# Fitting a minibinder to an Exiguobacterium cyclase/dehydrase

The binder covers a largely hydrophobic surface of this Exiguobacterium cyclase/dehydrase, formed by helices, strands and loops, with charged side chains along one edge.

Target sequence: MRRFDVESTYDTTVDSLWDLLQDASLLTKLTKFPKVRLVGDGASVEGNEVKLFVGVGPVELPWNSAITVVGNQAFCDQGKRLPFPFKRFTHVHRVESRDGKAVMIDEVTFDSYVPNILVEYFVLRPMFQERTRAFQKTLNS

The starting binder, 65 residues with two helices: SLSKEKALAAVIFFAQFNFGQYEAAKEDAEDDDDDDDDDDDDKLEKYFRFKILFLLILLYYLLSQ

The two are predicted to dock like this:
């Protein structure tokens, strides 16, 4: 089991960042990597299950998450169906204001069938890097 | 402990996933109006080739333990 956090900063309001974050369909449209296809409702609301297919080479792998609201402007994804190499995946999204800017805090806890440090640095952190680029391009003026 | 089947699946997964990252990074470079950077394209390709190679060597070393 491995835990890590990622923080990213956006030159926008907390509400604008929060609105973008709550809709998985926007994430799939804005990011170039990995290729993601949303099935059904992508809203990050209490009790919804967000169903994704993640493109890896020539195949799509399922990634389904149960959503729980865990605070004001915070929600949790809990992996219900995960692609190789993941065994468990829990991801808390928090948004807050700092110094007139919006900050996203990603609190990740996961386990995998391969060394977790490789998955963190060669899979998860690259995914967050691309999300940060895409969201900053969209939200920063 | 990492089985040989899981190690092979991991190598395939990491190679395919990181190639997707390379393709996206290449698309971003082409979108940025940075027209005098032939050198940057070459560096990007070498960086991702090194990253893939390093990952494969590291997985091989871990499997040999």
């Amino acid at each position: 089991m491995r835990r890590f956090d990622v923080e990213s900063t956006y030159d926008t309001t907390v509400d604008s960042l929060w609105d973008l974050l709550q809709d998985a369909s926007l994430l799939t449209k804005l990011t170039k990597f990995p290729k993601v296809r949303l099935v059904g409702d992508g809203a990050s609301v209490e009790g919804n299950e967000v169903k994704l297919f993640v493109g890896v080479g020539p195949v799509e792998l399922p990634w389904n998450s149960a959503i729980t609201v865990v605070g004001n402007q915070a929600f949790c994804d809990q992996g219900k169906r995960l692609p190789f190499p993941f065994k468990r995946f829990t991801h808390v999204h928090r948004v807050e204001s700092r110094d007139g800017k919006a900050v996203m805090i990603d609190e990740v806890t996961f386990d995998s069938y391969v060394p977790n440090i490789l998955v963190e640095y060669f899979v998860l952190r690259p995914m967050f890097q691309e999300r940060t680029r895409a969201f900053q391009k969209t939200l920063n003026s | 402990s990492l089985s040989k089947e899981k190690a092979l699946a991991a190598v395939i997964f990491f190679a395919q996933f990181n190639f997707g990252q390379y393709e996206a990074a290449k698309e971003d470079a082409e979108d940025d109006d940075d027209d005098d950077d032939d050198d940057d394209d070459d560096k990007l390709e070498k960086y991702f080739r090194f990253k893939i190679l390093f990952l494969l060597i590291l997985l091989y070393y871990l499997l040999s333990q």

All structures and outcomes here are computed predictions, not measurements. Each round makes substitutions in the working design, the best binder so far, and the contact partners named are always the target's.

## Along the binder's helices

Problem 1. L2 touches target V114, Q16 touches V56 and G57, and A24 touches K32 and F33. What does L2->F/Q16->G/A24->Q do?

Solution. Predicted binding is far weaker, with no reliable placement on the target. Glycine may loosen the first helix, though no substitution is isolated.

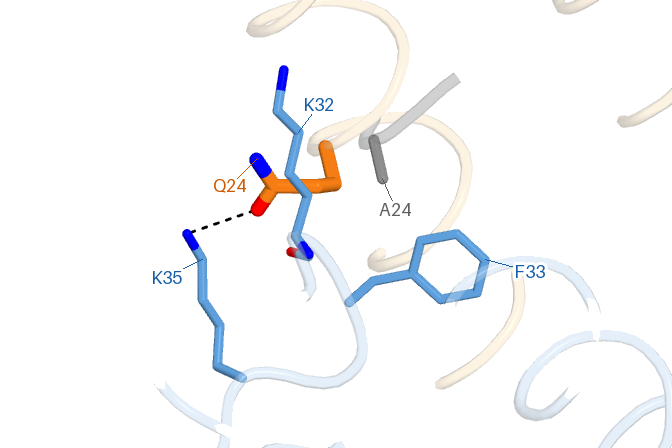
A24->Q near target K32, F33 and K35, with the old side chain gray, the new orange and the target's residues blue. Here and below, any dashes link polar atoms that lie close in one sampled model; only those that persist from model to model count as bonds in the text.

Problem 2. F17 sits among target F33, P34, V56, V123 and M127; L59 meets L118, and L62 meets P115. How does F17->Q/L59->F/L62->E fare?

Solution. It scores far below the start, and its contacts are uncertain. Polar glutamine probably suits that hydrophobic pocket poorly.

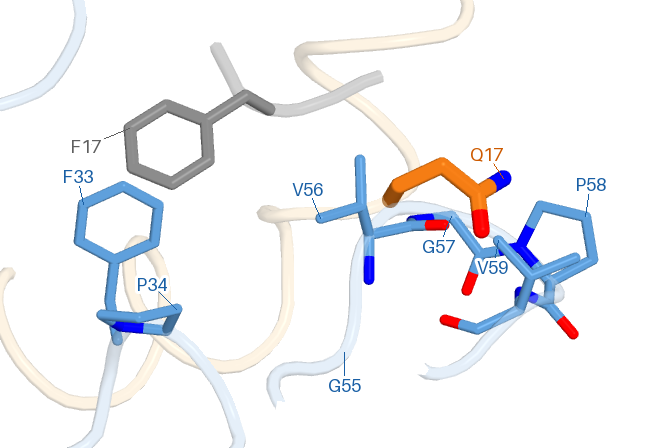
F17->Q, overlaid on the earlier pose, near target F33, P34 and V56.

## The charged edge

Problem 3. E23 has no steady partner. D28 forms salt bridges with target K32 and R133 but lies near E130, and D31 pairs with K32. What follows from E23->R/D28->N/D31->E?

Solution. Predicted affinity rises, and this becomes the working design. N28 hydrogen-bonds to K32, E130 and R133, while E31 bridges K32 and K137. Neutral asparagine likely relieves repulsion from E130, and glutamate adds reach.

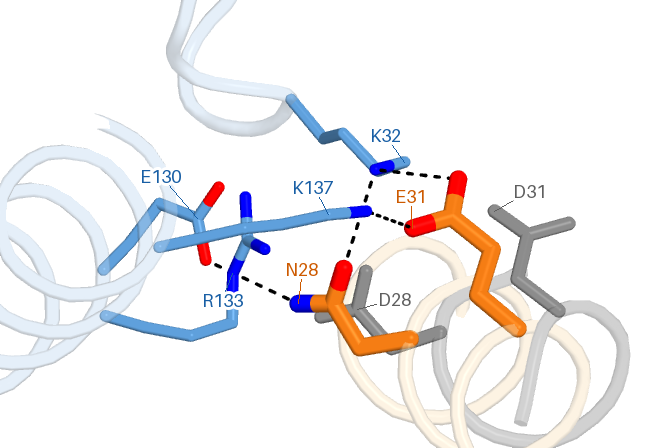
D28->N/D31->E with target K32, E130, R133 and K137.

## The hydrophobic center and its borders

Problem 4. F14 touches target V114, L118, V119, F122 and V123; N18 has no steady contact; F54, on the second helix, meets F122. What about F14->L/N18->M/F54->I?

Solution. The set is computed to be favorable and is kept. L14 retains L118 and F122, I54 retains F122, and M18 grazes it. These contacts do not explain the gain.

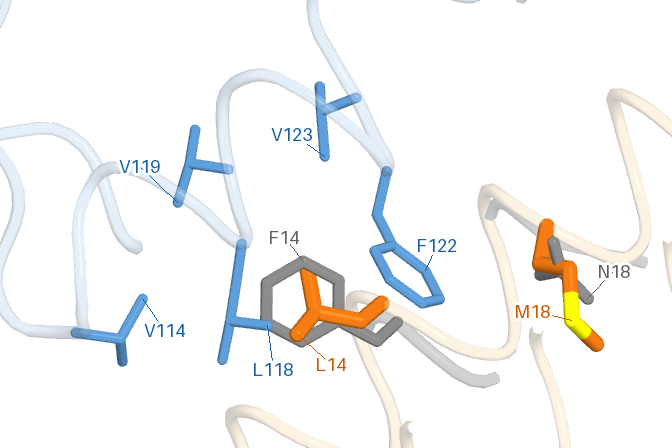
F14->L/N18->M near target L118, F122 and V123.

Problem 5. G20 brushes target F33, and E31 bridges K32 and K137. Where does G20->W/E31->Q land?

Solution. It scores far below the working design. W20 contacts F33, V56, G57 and P58, but the binder shifts and Q31 loses the salt bridges. Added bulk, lost charge or both may be responsible.

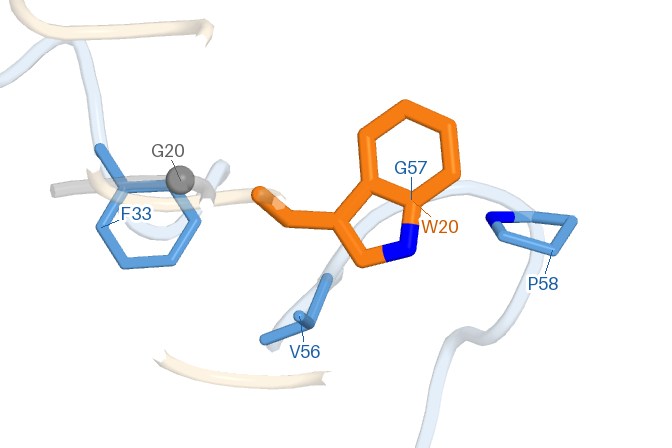
G20->W with target F33, V56, G57 and P58.

Problem 6. L14 rests on target L118 and F122, and Q16 on V56 and G57. What comes of L14->M/Q16->L?

Solution. Predicted binding is about unchanged, so the working design stays. M14 moves to V114, V119 and V123, and L16 skims F33 and V56. Gains and losses across the interface may cancel.

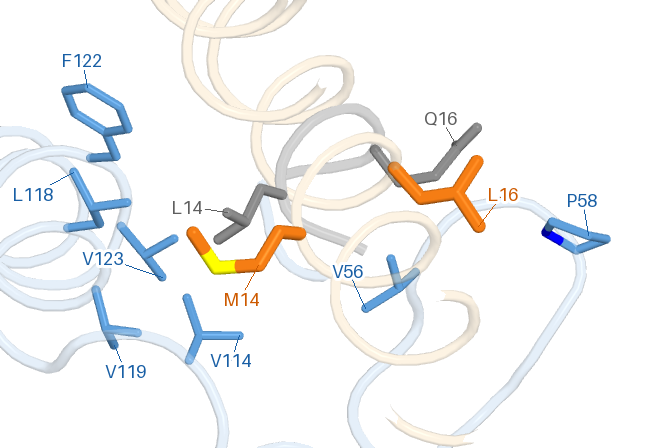
L14->M/Q16->L near target V56, V114, V119 and V123.

Problem 7. Q21 touches target F33 and P126, A24 touches K32 and F33, and E27 touches K32. How does Q21->Y/A24->Q/E27->A compare?

Solution. Predicted affinity falls. Y21 adds hydrophobic contacts and a hydrogen bond to V123's backbone, and Q24 keeps alanine's partners. However, A27 loses K32, and binder F13, Q16 and F17 shed contacts, perhaps outweighing the additions.

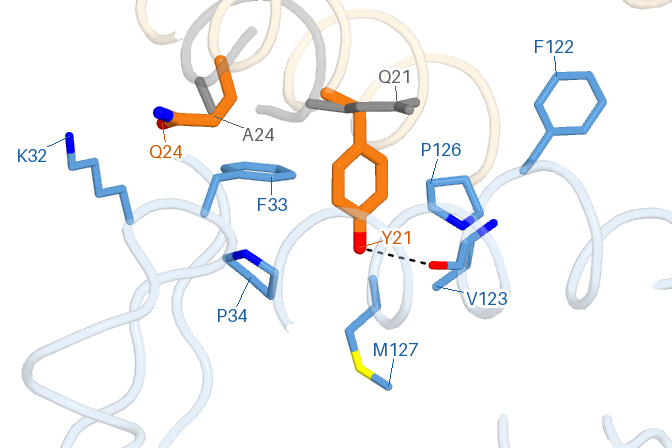
Q21->Y/A24->Q near target K32, F33, V123 and P126.

Problem 8. K6 grazes target F84, F17 occupies the pocket by F33 and V123, and E27 meets K32. What does K6->V/F17->Y/E27->N do?

Solution. It is computed to be strongly unfavorable, with no dependable pose. Burying tyrosine's hydroxyl among nonpolar groups is one possible cost.

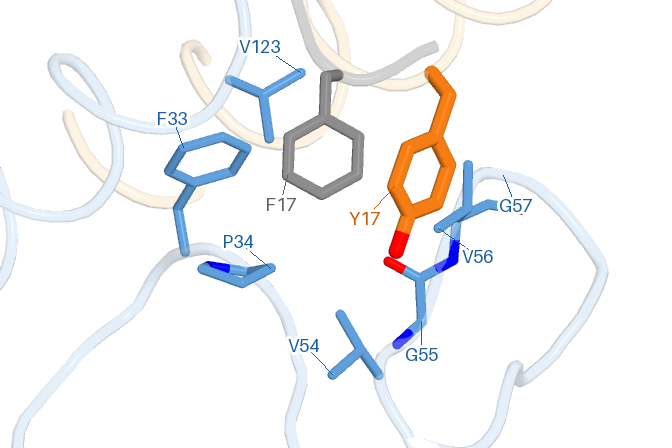
F17->Y, overlaid on the earlier pose, near target F33, V56 and V123.

Problem 9. L14 touches target L118 and F122, F17 fills its pocket, and K51 lies against F122. What happens with L14->W/F17->P/K51->F?

Solution. Predicted binding is much weaker, and the binder cannot be placed with confidence. Proline removes the aromatic ring and probably disrupts the helix.

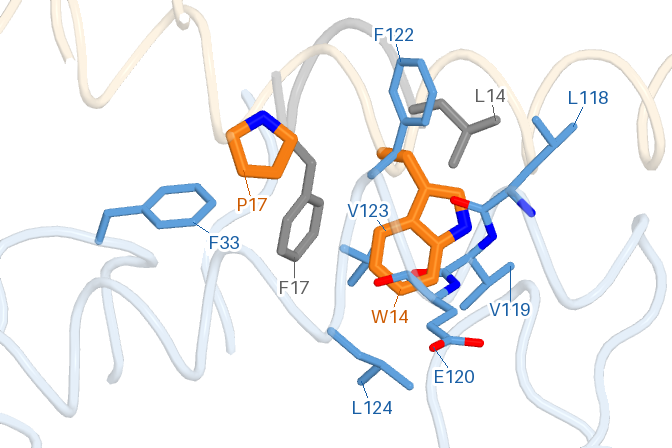
L14->W/F17->P, overlaid on the earlier pose, near target F33, L118 and F122.

## The target's strands and nearby loops

Problem 10. A9 just reaches target F84, while F13 contacts V56, F84, P85 and V123. How does A9->E/F13->L fare?

Solution. It scores above the working design and replaces it. E9 and binder K6 now lie against F84, and L13 touches V56, L61 and F84. Glutamate's longer carbon chain may cover the ring better, though leucine could also contribute.

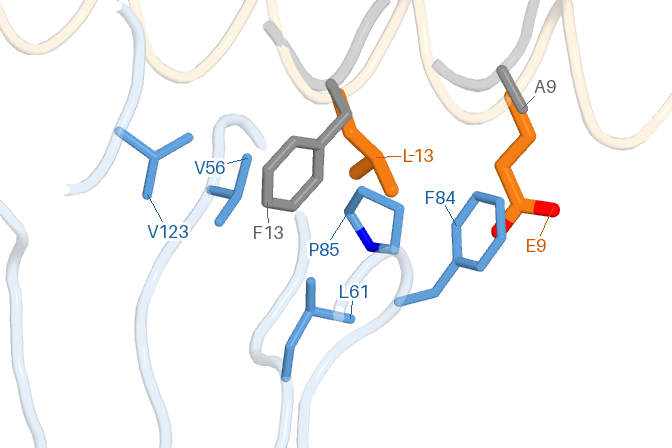
A9->E/F13->L near target V56, L61 and F84.

Problem 11. Q16 meets target G57, and Q21 meets F33 and P126; D34 and D41 lack steady partners. What about Q16->A/Q21->D/D34->G/D41->I?

Solution. Predicted affinity falls sharply, leaving no trustworthy pose. Aspartate's charge may be ill suited to nonpolar F33 and P126.

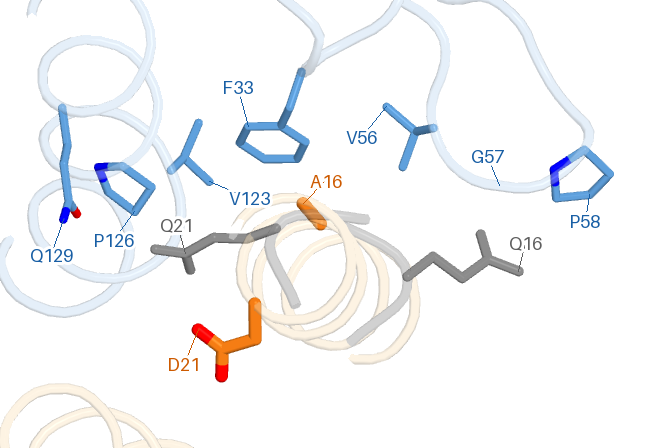
Q16->A/Q21->D, overlaid on the earlier pose, near target F33, G57 and P126.

Problem 12. L13 touches target V56, L61 and F84, Q16 touches G57, and L55 touches F122. Where does L13->Y/Q16->Y/L55->Y land?

Solution. The variant scores far below the working design. Y13 loses L61, Y16 adds P58, and Y55 keeps F122. Such modest changes leave the large drop unexplained.

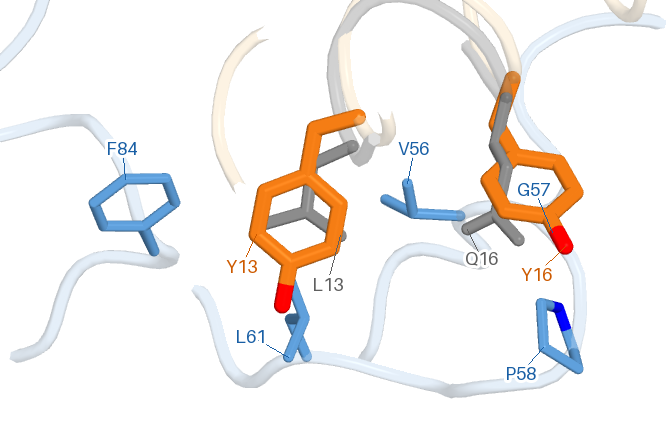
L13->Y/Q16->Y near target V56, G57, P58 and F84.

Problem 13. F17 still lies among target F33, P34, V56, V123 and M127, with E27 against K32. What follows from F17->W/E27->Q?

Solution. The pair is computed to be highly unfavorable, and its placement is uncertain. Tryptophan may be too large: the pocket seems to favor phenylalanine's size as well as its nonpolar character.

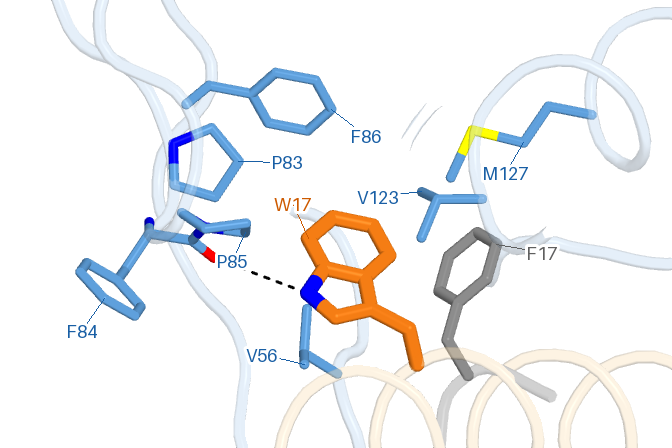
F17->W near target V56, F84, V123 and M127.

Problem 14. Q16 contacts target G57, and E31 pairs with K32 and K137. What does Q16->I/E31->D do?

Solution. Predicted binding is far weaker. I16 touches V56, and D31 bridges only K32. As in round 5, losing K137 may matter, although branched isoleucine could also strain the helix.

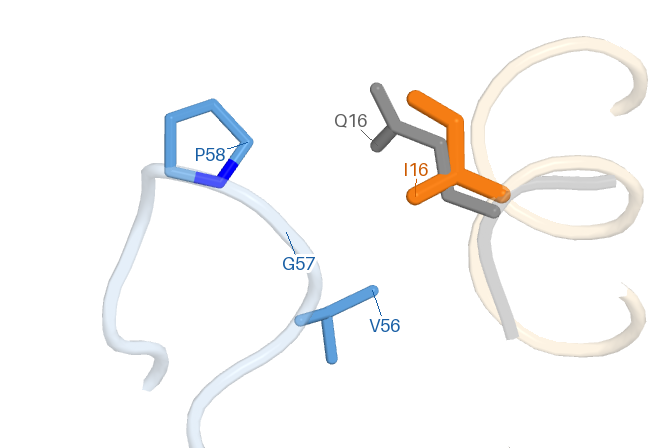
Q16->I near target V56, G57 and P58.

## The target's helical face

Problem 15. Q21 rests on target F33 and P126, and Y60 has no steady partner. How does Q21->Y/Y60->K compare?

Solution. Predicted binding is stronger, and both substitutions are kept. Y21 contacts F33, P34, V123, P126 and M127, hydrogen-bonding to the backbones of V123 and M127. Binder K51 also bonds to target Y121's backbone. Tyrosine plausibly supplies both a ring for packing and a polar anchor, so round 7's loss may reflect its companion substitutions or the earlier background.

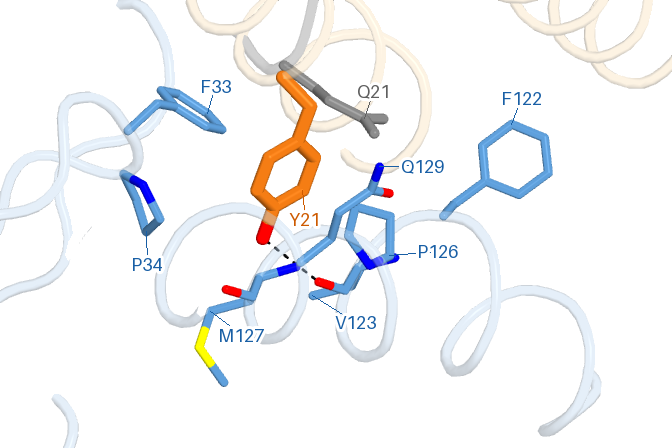
Q21->Y with target F33, P34, V123, P126 and M127.

Problem 16. M18 lies against target F122, while A29, L53 and I57 make no steady contact. What comes of M18->A/A29->V/L53->R/I57->T?

Solution. Predicted affinity rises, and the set is kept. A18 only brushes F122 and the others still lack steady partners, so contacts do not account for the gain.

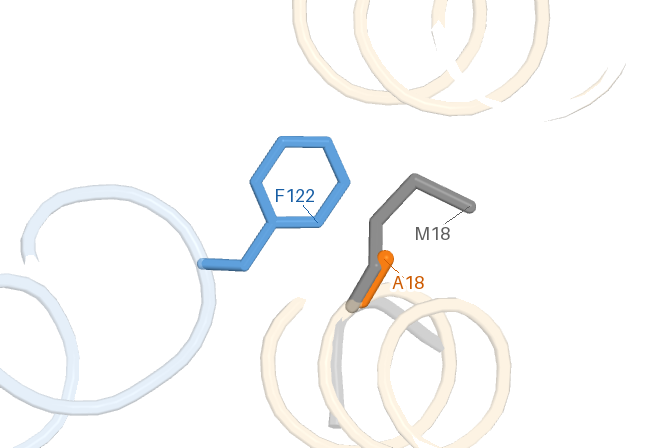
M18->A beside target F122.

## The whole interface

Round 16 gives the best design, which scores far above the start and has a confidently predicted interface.

Final sequence: SLSKEKALEAVILLAQFAFGYYRAAKENVEEDDDDDDDDDDDKLEKYFRFKIRILLTLLKYLLSQ

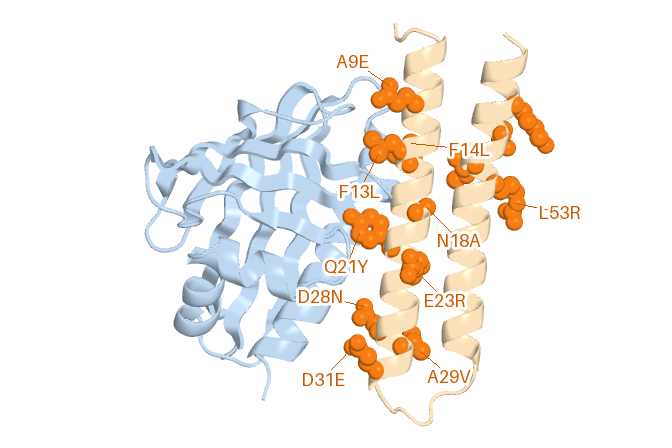
The final complex, target pale blue and binder pale orange, with side chains that differ from the start as orange spheres.

What does this target want? At the center, the predictions favor binder F17 against target F33, V56 and V123, with Y21 beside it bonding to the target's backbone. Aliphatic L14, I54 and L55, together with K51, surround target F122, while L2, K6, E9 and A10 cover target F84. At the charged edge, the predictions favor neutral, hydrogen-bonding N28 near target E130, and an acid at 31 long enough to reach both K32 and K137.

They disfavor variants that replace F17, shorten or neutralize E31, add bulk at 20, put an acid at 21, or bring glycine or proline into the middle of the first helix. Every round combines substitutions, so each of these preferences remains an inference.